The target is a CarD-like/TRCF RNAP-interacting domain-containing protein from Coriobacteriaceae.

Target sequence: MFSIGEHIIHPGQGVCTVMGYEDAPSPMIILEAKHGHAKTRMMYPVAQQDRLHTCISREVAERLLDDYDEIEVDPFTERNSSLEETYFKKQLKYGAPQTIRVAKTMRQRIRDAEAQDKKPSSYYTRVLKEAHRRALEELAVALECTEDDIEERLAQIDPSFN

Starting nanobody (VHH), numbered sequentially along the chain: QLQLQESGPGLVKPSETLSLTCTVSGGSVIDDNYYWSWIRQPPGKGLEWIGHIYGDGSLTYNPSLENRVTISVDTSKNQFSLKLSSVTAADTAVYYCARHPDLNHDPLDFDYRGQGTLVTVSS

Computed backbone of the complex, before any changes:
Amino acid sequence: MFSIGEHIIHPGQGVCTVMGYEDAPSPMIILEAKHGHAKTRMMYPVAQQDRLHTCISREVAERLLDDYDEIEVDPFTERNSSLEETYFKKQLKYGAPQTIRVAKTMRQRIRDAEAQDKKPSSYYTRVLKEAHRRALEELAVALECTEDDIEERLAQIDPSFN
Amino acid sequence: QLQLQESGPGLVKPSETLSLTCTVSGGSVIDDNYYWSWIRQPPGKGLEWIGHIYGDGSLTYNPSLENRVTISVDTSKNQFSLKLSSVTAADTAVYYCARHPDLNHDPLDFDYRGQGTLVTVSS
Repeated sequence: MFSIGEHIIHPGQGVCTVMGYEDAPSPMIILEAKHGHAKTRMMYPVAQQDRLHTCISREVAERLLDDYDEIEVDPFTERNSSLEETYFKKQLKYGAPQTIRVAKTMRQRIRDAEAQDKKPSSYYTRVLKEAHRRALEELAVALECTEDDIEERLAQIDPSFN
Repeated sequence: QLQLQESGPGLVKPSETLSLTCTVSGGSVIDDNYYWSWIRQPPGKGLEWIGHIYGDGSLTYNPSLENRVTISVDTSKNQFSLKLSSVTAADTAVYYCARHPDLNHDPLDFDYRGQGTLVTVSS
């Protein structure tokens, strides 16, 4: 049960705001996601609300940034790159800290491939972009600041984060 | 091999409800890596996105249509459906069902689409 105005993590969209409830076609949560200047209105079944969770608290966000260097990359590998991509896409749906960990992991795999004079798998960049977006959104909500503020702060902590 | 097929009446009277079903084979409507979409193309116009349904029942509608649109999923038949109420001649179009990757936020950038079905709104 979420309160109107509360920020939650939608697995497909990332950060959303609870706008209200409607009973048609069945009990539905009305959510709003914002990407840049666009707003996306969504209806989410109340019966499935256990799949949603609140954004991290200010305290948790501050700890993640303070302990950023301690967030280890994910060692998961899979011979089939499509299955590997699927694994990392699923991690994005949990919100922070998983979004941050995936972003760090993708950056490291890009660097490792380039250090070996190999072309990095194309999914690394796709997943990195979405992981980065989701992390900035959630941290900005938790710390009550702009995504630009978060990006600047992360660039000071990890110059490769960009 | 993933296939999407639209079915439903090709002729609908004004003020009534347009009803279409998309049957999915070679994949699953509950695959949480994808959104399932309805798109239409009116005669002489470009593609217009109608809405998405995610496998968990999450819904997003085009704001211009949202008060007339209902999209639903039937997991037991591996289908998803469109109902568009209070139709007029302006709703005459070729209707397509489509699959979108969930990391792709462009509602018209699908990876698979059905062949389309013409629905004419006429007396």

All structures and outcomes here are computed predictions, and none has been measured in the lab.

The first round makes P101→D in the nanobody's CDR3, where the proline has no consistent contact with the target. The substitution is predicted to improve binding greatly. D101 forms a salt bridge with target K89, so the gain probably comes from giving that helical lysine another acidic partner. Binder Y54 and L103 also pick up packing against target P11 and V127, respectively, while binder T60 loses target T40. This variant becomes the template, the best design so far, on which further substitutions are made.

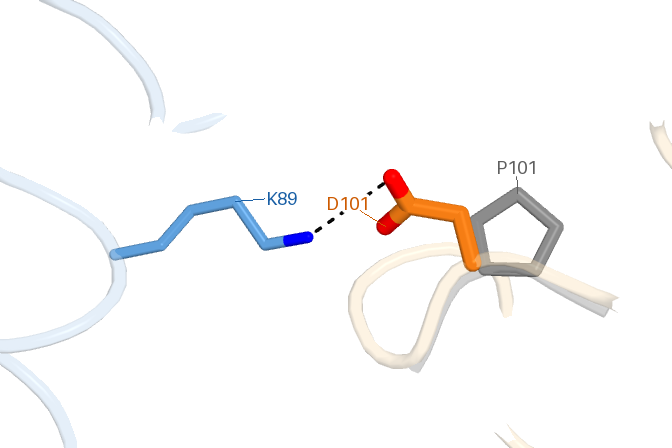
P101→D beside target K89, with the old side chain in gray, the new one in orange and target residues in blue. Only one of the repeated predictions is pictured each time, with dashes for its possible hydrogen bonds; the text counts only contacts that most of the models share.

Round two tries G57→D in CDR2, where the glycine only grazes target M43 and P45. The variant is predicted to bind better and becomes the template. D57 rests against target Y44 and P45, hydrogen-bonds to Y44 and forms a salt bridge with R51. Binder D56 now pairs with R51 too, although it and S58 stop packing against Y44. Either the charge or simply having a side chain here could explain the gain.

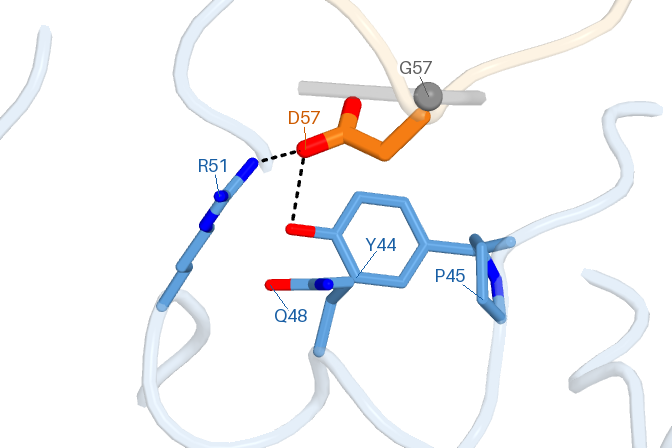
G57→D with target Y44, P45, Q48 and R51.

Next comes Y54→L, also in CDR2. The tyrosine lies against target H10, P11 and G12 and hydrogen-bonds to K93. Leucine is predicted to impair binding severely, so the template stays. L54 only skims those three residues, and binder Y35 loses its hydrogen bond to the G12 backbone. A shorter, branched side chain apparently cannot replace the flat ring and its hydroxyl.

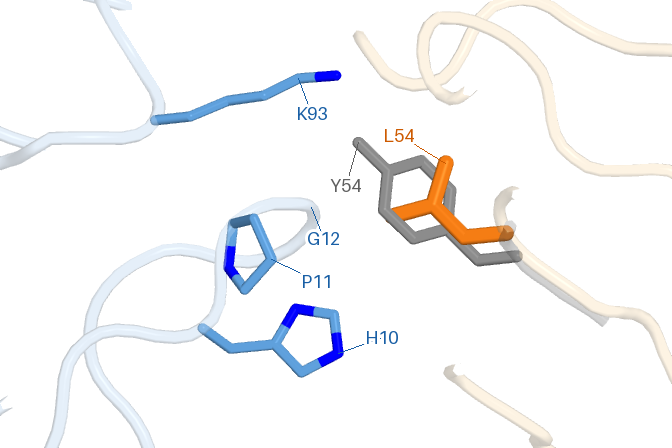
Y54→L with target H10, P11, G12 and K93.

In CDR1, Y35→E replaces a tyrosine that hydrogen-bonds to target Q13 and the backbone of G12. The substitution is predicted to destabilize the complex greatly and is dropped. E35 makes neither bond and scarcely reaches G12. Glutamate is probably too short, and its carboxylate cannot donate a hydrogen bond as a hydroxyl can.

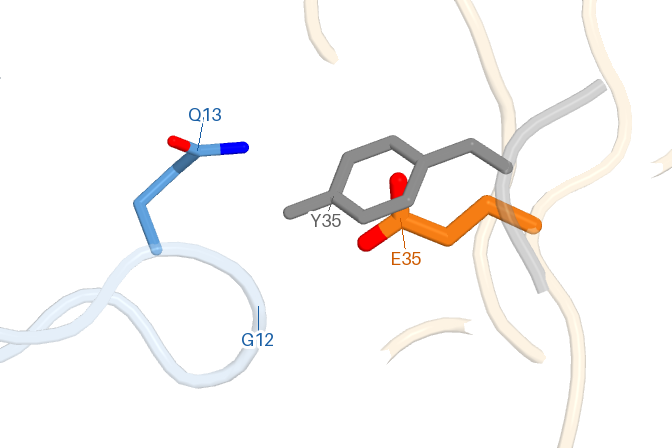
Y35→E with target G12 and Q13.

Round five combines D56→T and S58→N in CDR2. D56 pairs with target R51, while S58 hydrogen-bonds to target H10 and touches M42. The variant is predicted to bind far worse, and neither substitution is kept. No reliable bound arrangement emerges, so there are no new contacts to interpret. Asparagine may be too large for the serine's spot, but the two effects cannot be separated.

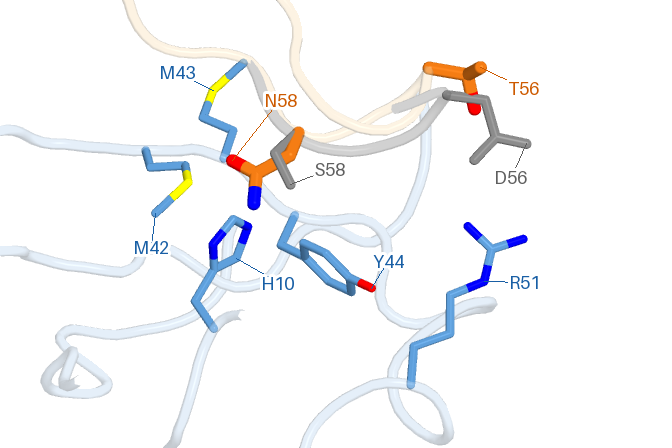
D56→T and S58→N, overlaid on the template's pose, with target H10, M42, M43, Y44 and R51.

Round six pairs D56→G with D102→E in CDR3. In the template, D56 bridges to target R51, and D102 to both K89 and K93. Together the substitutions are predicted to boost binding, and both enter the template. G56 makes no lasting contact, while E102 lies against K89 and keeps the K93 salt bridge. Binder S58 regains its packing against target Y44 as D57 loses its hydrogen bond there. The longer glutamate may fit the lysines better, or glycine may relax CDR2, but neither can be credited alone.

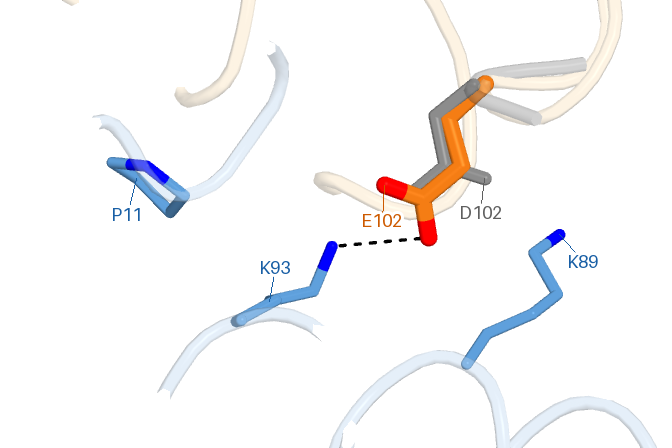
D102→E with target P11, K89 and K93.

The next pair is Y61→D and E102→Q. Y61, in CDR2, leans on target M43, and E102 has the lysine contacts just described. This combination is predicted to diminish binding, leaving the template unchanged. D61 gains a salt bridge and a backbone hydrogen bond with target R41, but Q102 makes only glancing contacts. Target K93 loses its bonds to binder positions 102 and 54, though it gains a salt bridge to D32. The new interactions seemingly fail to make up for the missing charge at 102, the missing ring at 61, or both.

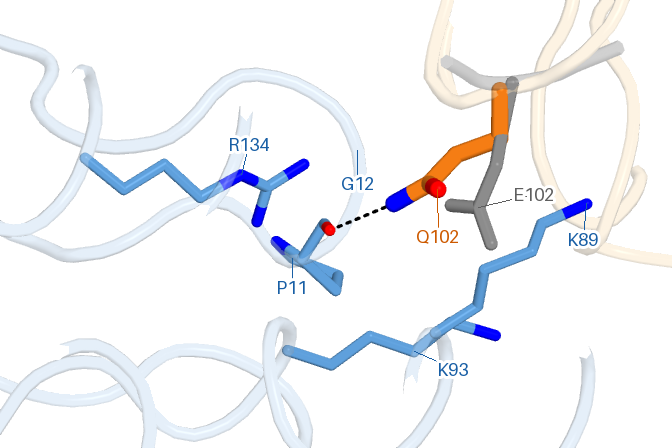
E102→Q with target P11, G12, K89, K93 and R134.

Round eight, Y54→T, returns to the tyrosine that covers target H10, P11 and G12 and bonds to K93. Threonine is predicted to impair binding heavily and is not carried forward. The variant cannot be placed on the target with confidence, so the reason is uncertain, but such a small side chain would plausibly leave the patch uncovered.

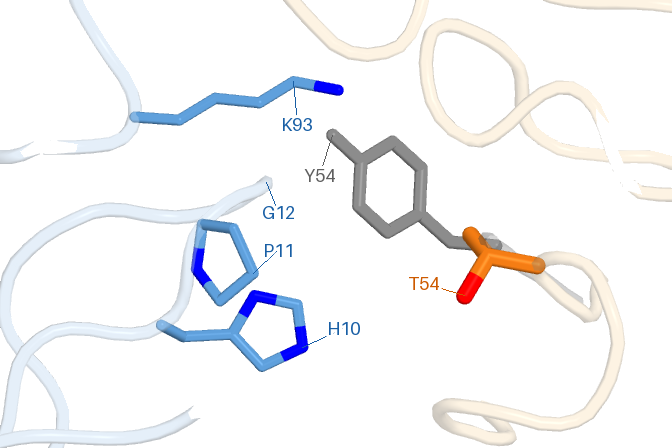
Y54→T with target H10, P11, G12 and K93.

Y54→F and D101→Q then alter that same tyrosine along with the aspartate that pairs with target K89 and sits near the like-charged E85. The pair is predicted to destabilize the complex greatly, so the template stands. F54 preserves the ring's packing but cannot bond to K93, and Q101 hardly reaches K89. Binder E102 also leaves K89 and gains a salt bridge to target R134. Each substitution removes a polar link to a lysine, and either or both could be responsible.

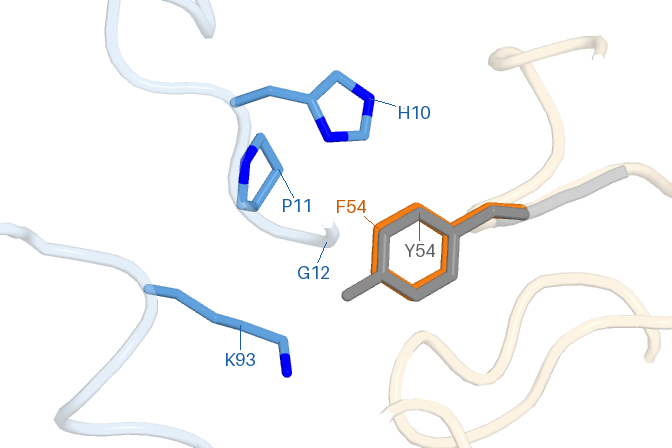
Y54→F with target H10, P11, G12 and K93.

Round ten makes Y54→W alone, again at the residue spanning target H10, P11, G12 and K93. This variant is predicted to bind much worse and is set aside. Tryptophan still covers the first three residues but loses the K93 hydrogen bond, and binder D57 comes off target Y44. New salt bridges from binder D32 to K93 and from E102 to target R134 do not compensate. An aromatic ring alone seems insufficient, which points to tyrosine's particular size and hydroxyl.

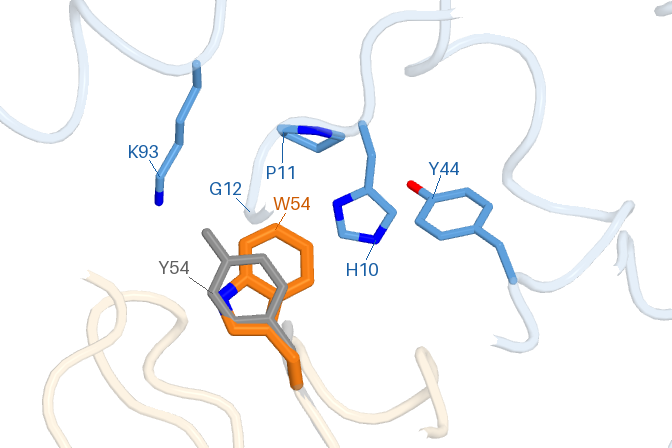
Y54→W with target H10, P11, G12, Y44 and K93.

Round eleven joins L59→V in CDR2 with H105→L in CDR3. L59 touches target M43 and shares a backbone-to-backbone hydrogen bond with it, while H105 hydrogen-bonds to target E130. The substitutions are predicted to diminish binding and are discarded. V59 retains both M43 interactions, whereas L105 loses E130 and merely brushes target H35. That makes position 105 the likelier cause, though it is not tested alone.

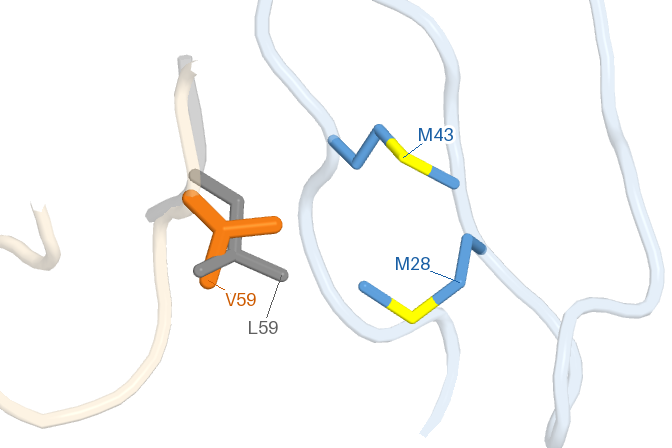
L59→V with target M28 and M43.

S58→F and L103→K come next. S58 bonds to target H10 and rests against Y44, while L103, in CDR3, nestles among target K89, R126, V127 and E130. The double substitution is predicted to impair binding drastically, and the template is retained. With no trustworthy model of the complex, any explanation is tentative: phenylalanine may crowd the serine's site, and lysine would bring positive charge close to K89 and R126.

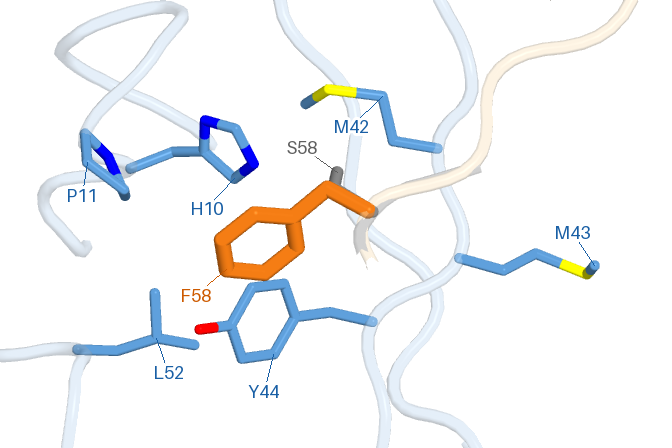
S58→F, overlaid on the template's pose, with target H10, P11, M42, M43, Y44 and L52.

Round thirteen repeats Y54→L, now with G56 and E102 present. The tyrosine still contacts target H10, P11, G12 and K93. Once again the leucine variant is predicted to bind far worse, so Y54 stays. This time no dependable binding geometry appears, and the intervening substitutions do not seem to have eased the need for tyrosine.

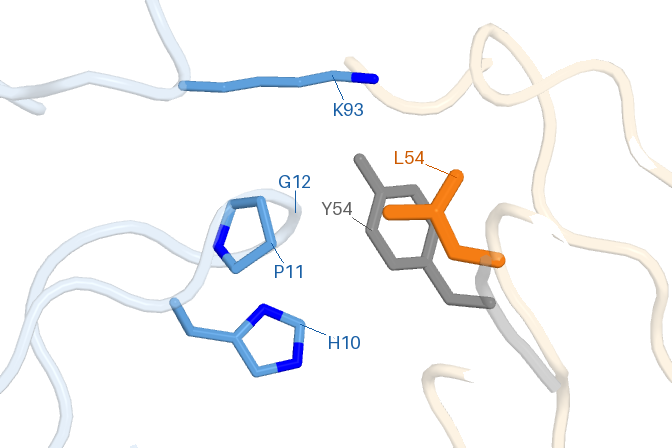
Y54→L beside target H10, P11, G12 and K93.

D57→A replaces the aspartate that lies against target Y44 and P45 and pairs with R51. Alanine is predicted to stabilize the complex and joins the template. It keeps the packing against Y44 and P45, while R51 now hydrogen-bonds to the backbone of binder G55. Since aspartate outperforms glycine and alanine outperforms aspartate, albeit in different templates, the useful feature here is probably compact packing rather than charge.

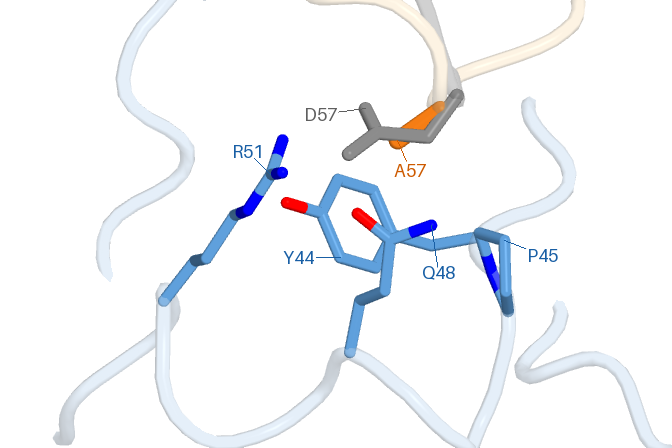
D57→A with target Y44, P45, Q48 and R51.

Round fifteen makes N33→D in CDR1, where the asparagine touches target K89 and shares a backbone hydrogen bond with it. The substitution is predicted to leave binding about the same, and the template keeps N33. D33 preserves both contacts and adds a salt bridge to K89 and a hydrogen bond to target T86. These contacts do not explain the lack of gain, though K89 may have little more to offer once paired with binder D101.

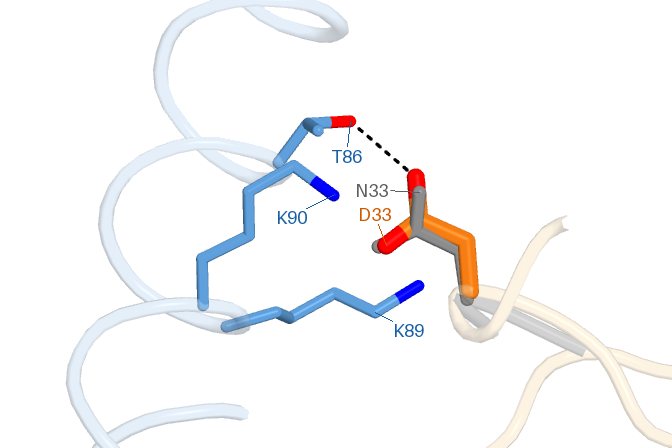
N33→D with target T86, K89 and K90.

The best design overall carries D56→G, G57→A, P101→D and D102→E, and is predicted to bind far better than the start, with a confidently modelled interface.

Final sequence: QLQLQESGPGLVKPSETLSLTCTVSGGSVIDDNYYWSWIRQPPGKGLEWIGHIYGGASLTYNPSLENRVTISVDTSKNQFSLKLSSVTAADTAVYYCARHDELNHDPLDFDYRGQGTLVTVSS

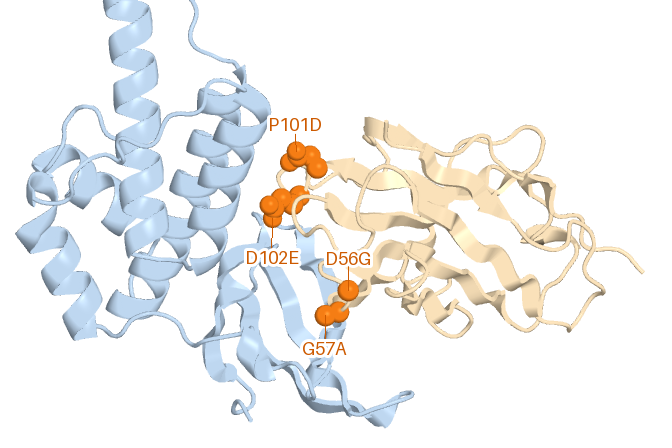
The final complex, with the target in pale blue, the binder in pale orange and the side chains that differ from the start as orange spheres.

For this target, the predictions favor acidic CDR3 residues facing the helical lysines, with binder D101 paired to K89 and E102 to K93. They strongly favor tyrosine at binder positions 35 and 54, where Y35 bonds to target G12 and Q13, and Y54 covers H10 through G12 while reaching K93. At binder position 57, they prefer a small, neutral side chain against target Y44 and P45.

Support for the binder's flexible G56, small polar S58, hydrophobic L103 and polar H105 comes only from paired substitutions, as does support for L59 and Y61 along target M43. The models argue against replacing Y35 or Y54 and, less certainly, against neutralizing 101 or 102, enlarging 58 or putting a positive charge at 103. They also give no reason to add salt bridges for their own sake, since an extra one to K89 leaves predicted binding about level and those to R51 appear dispensable.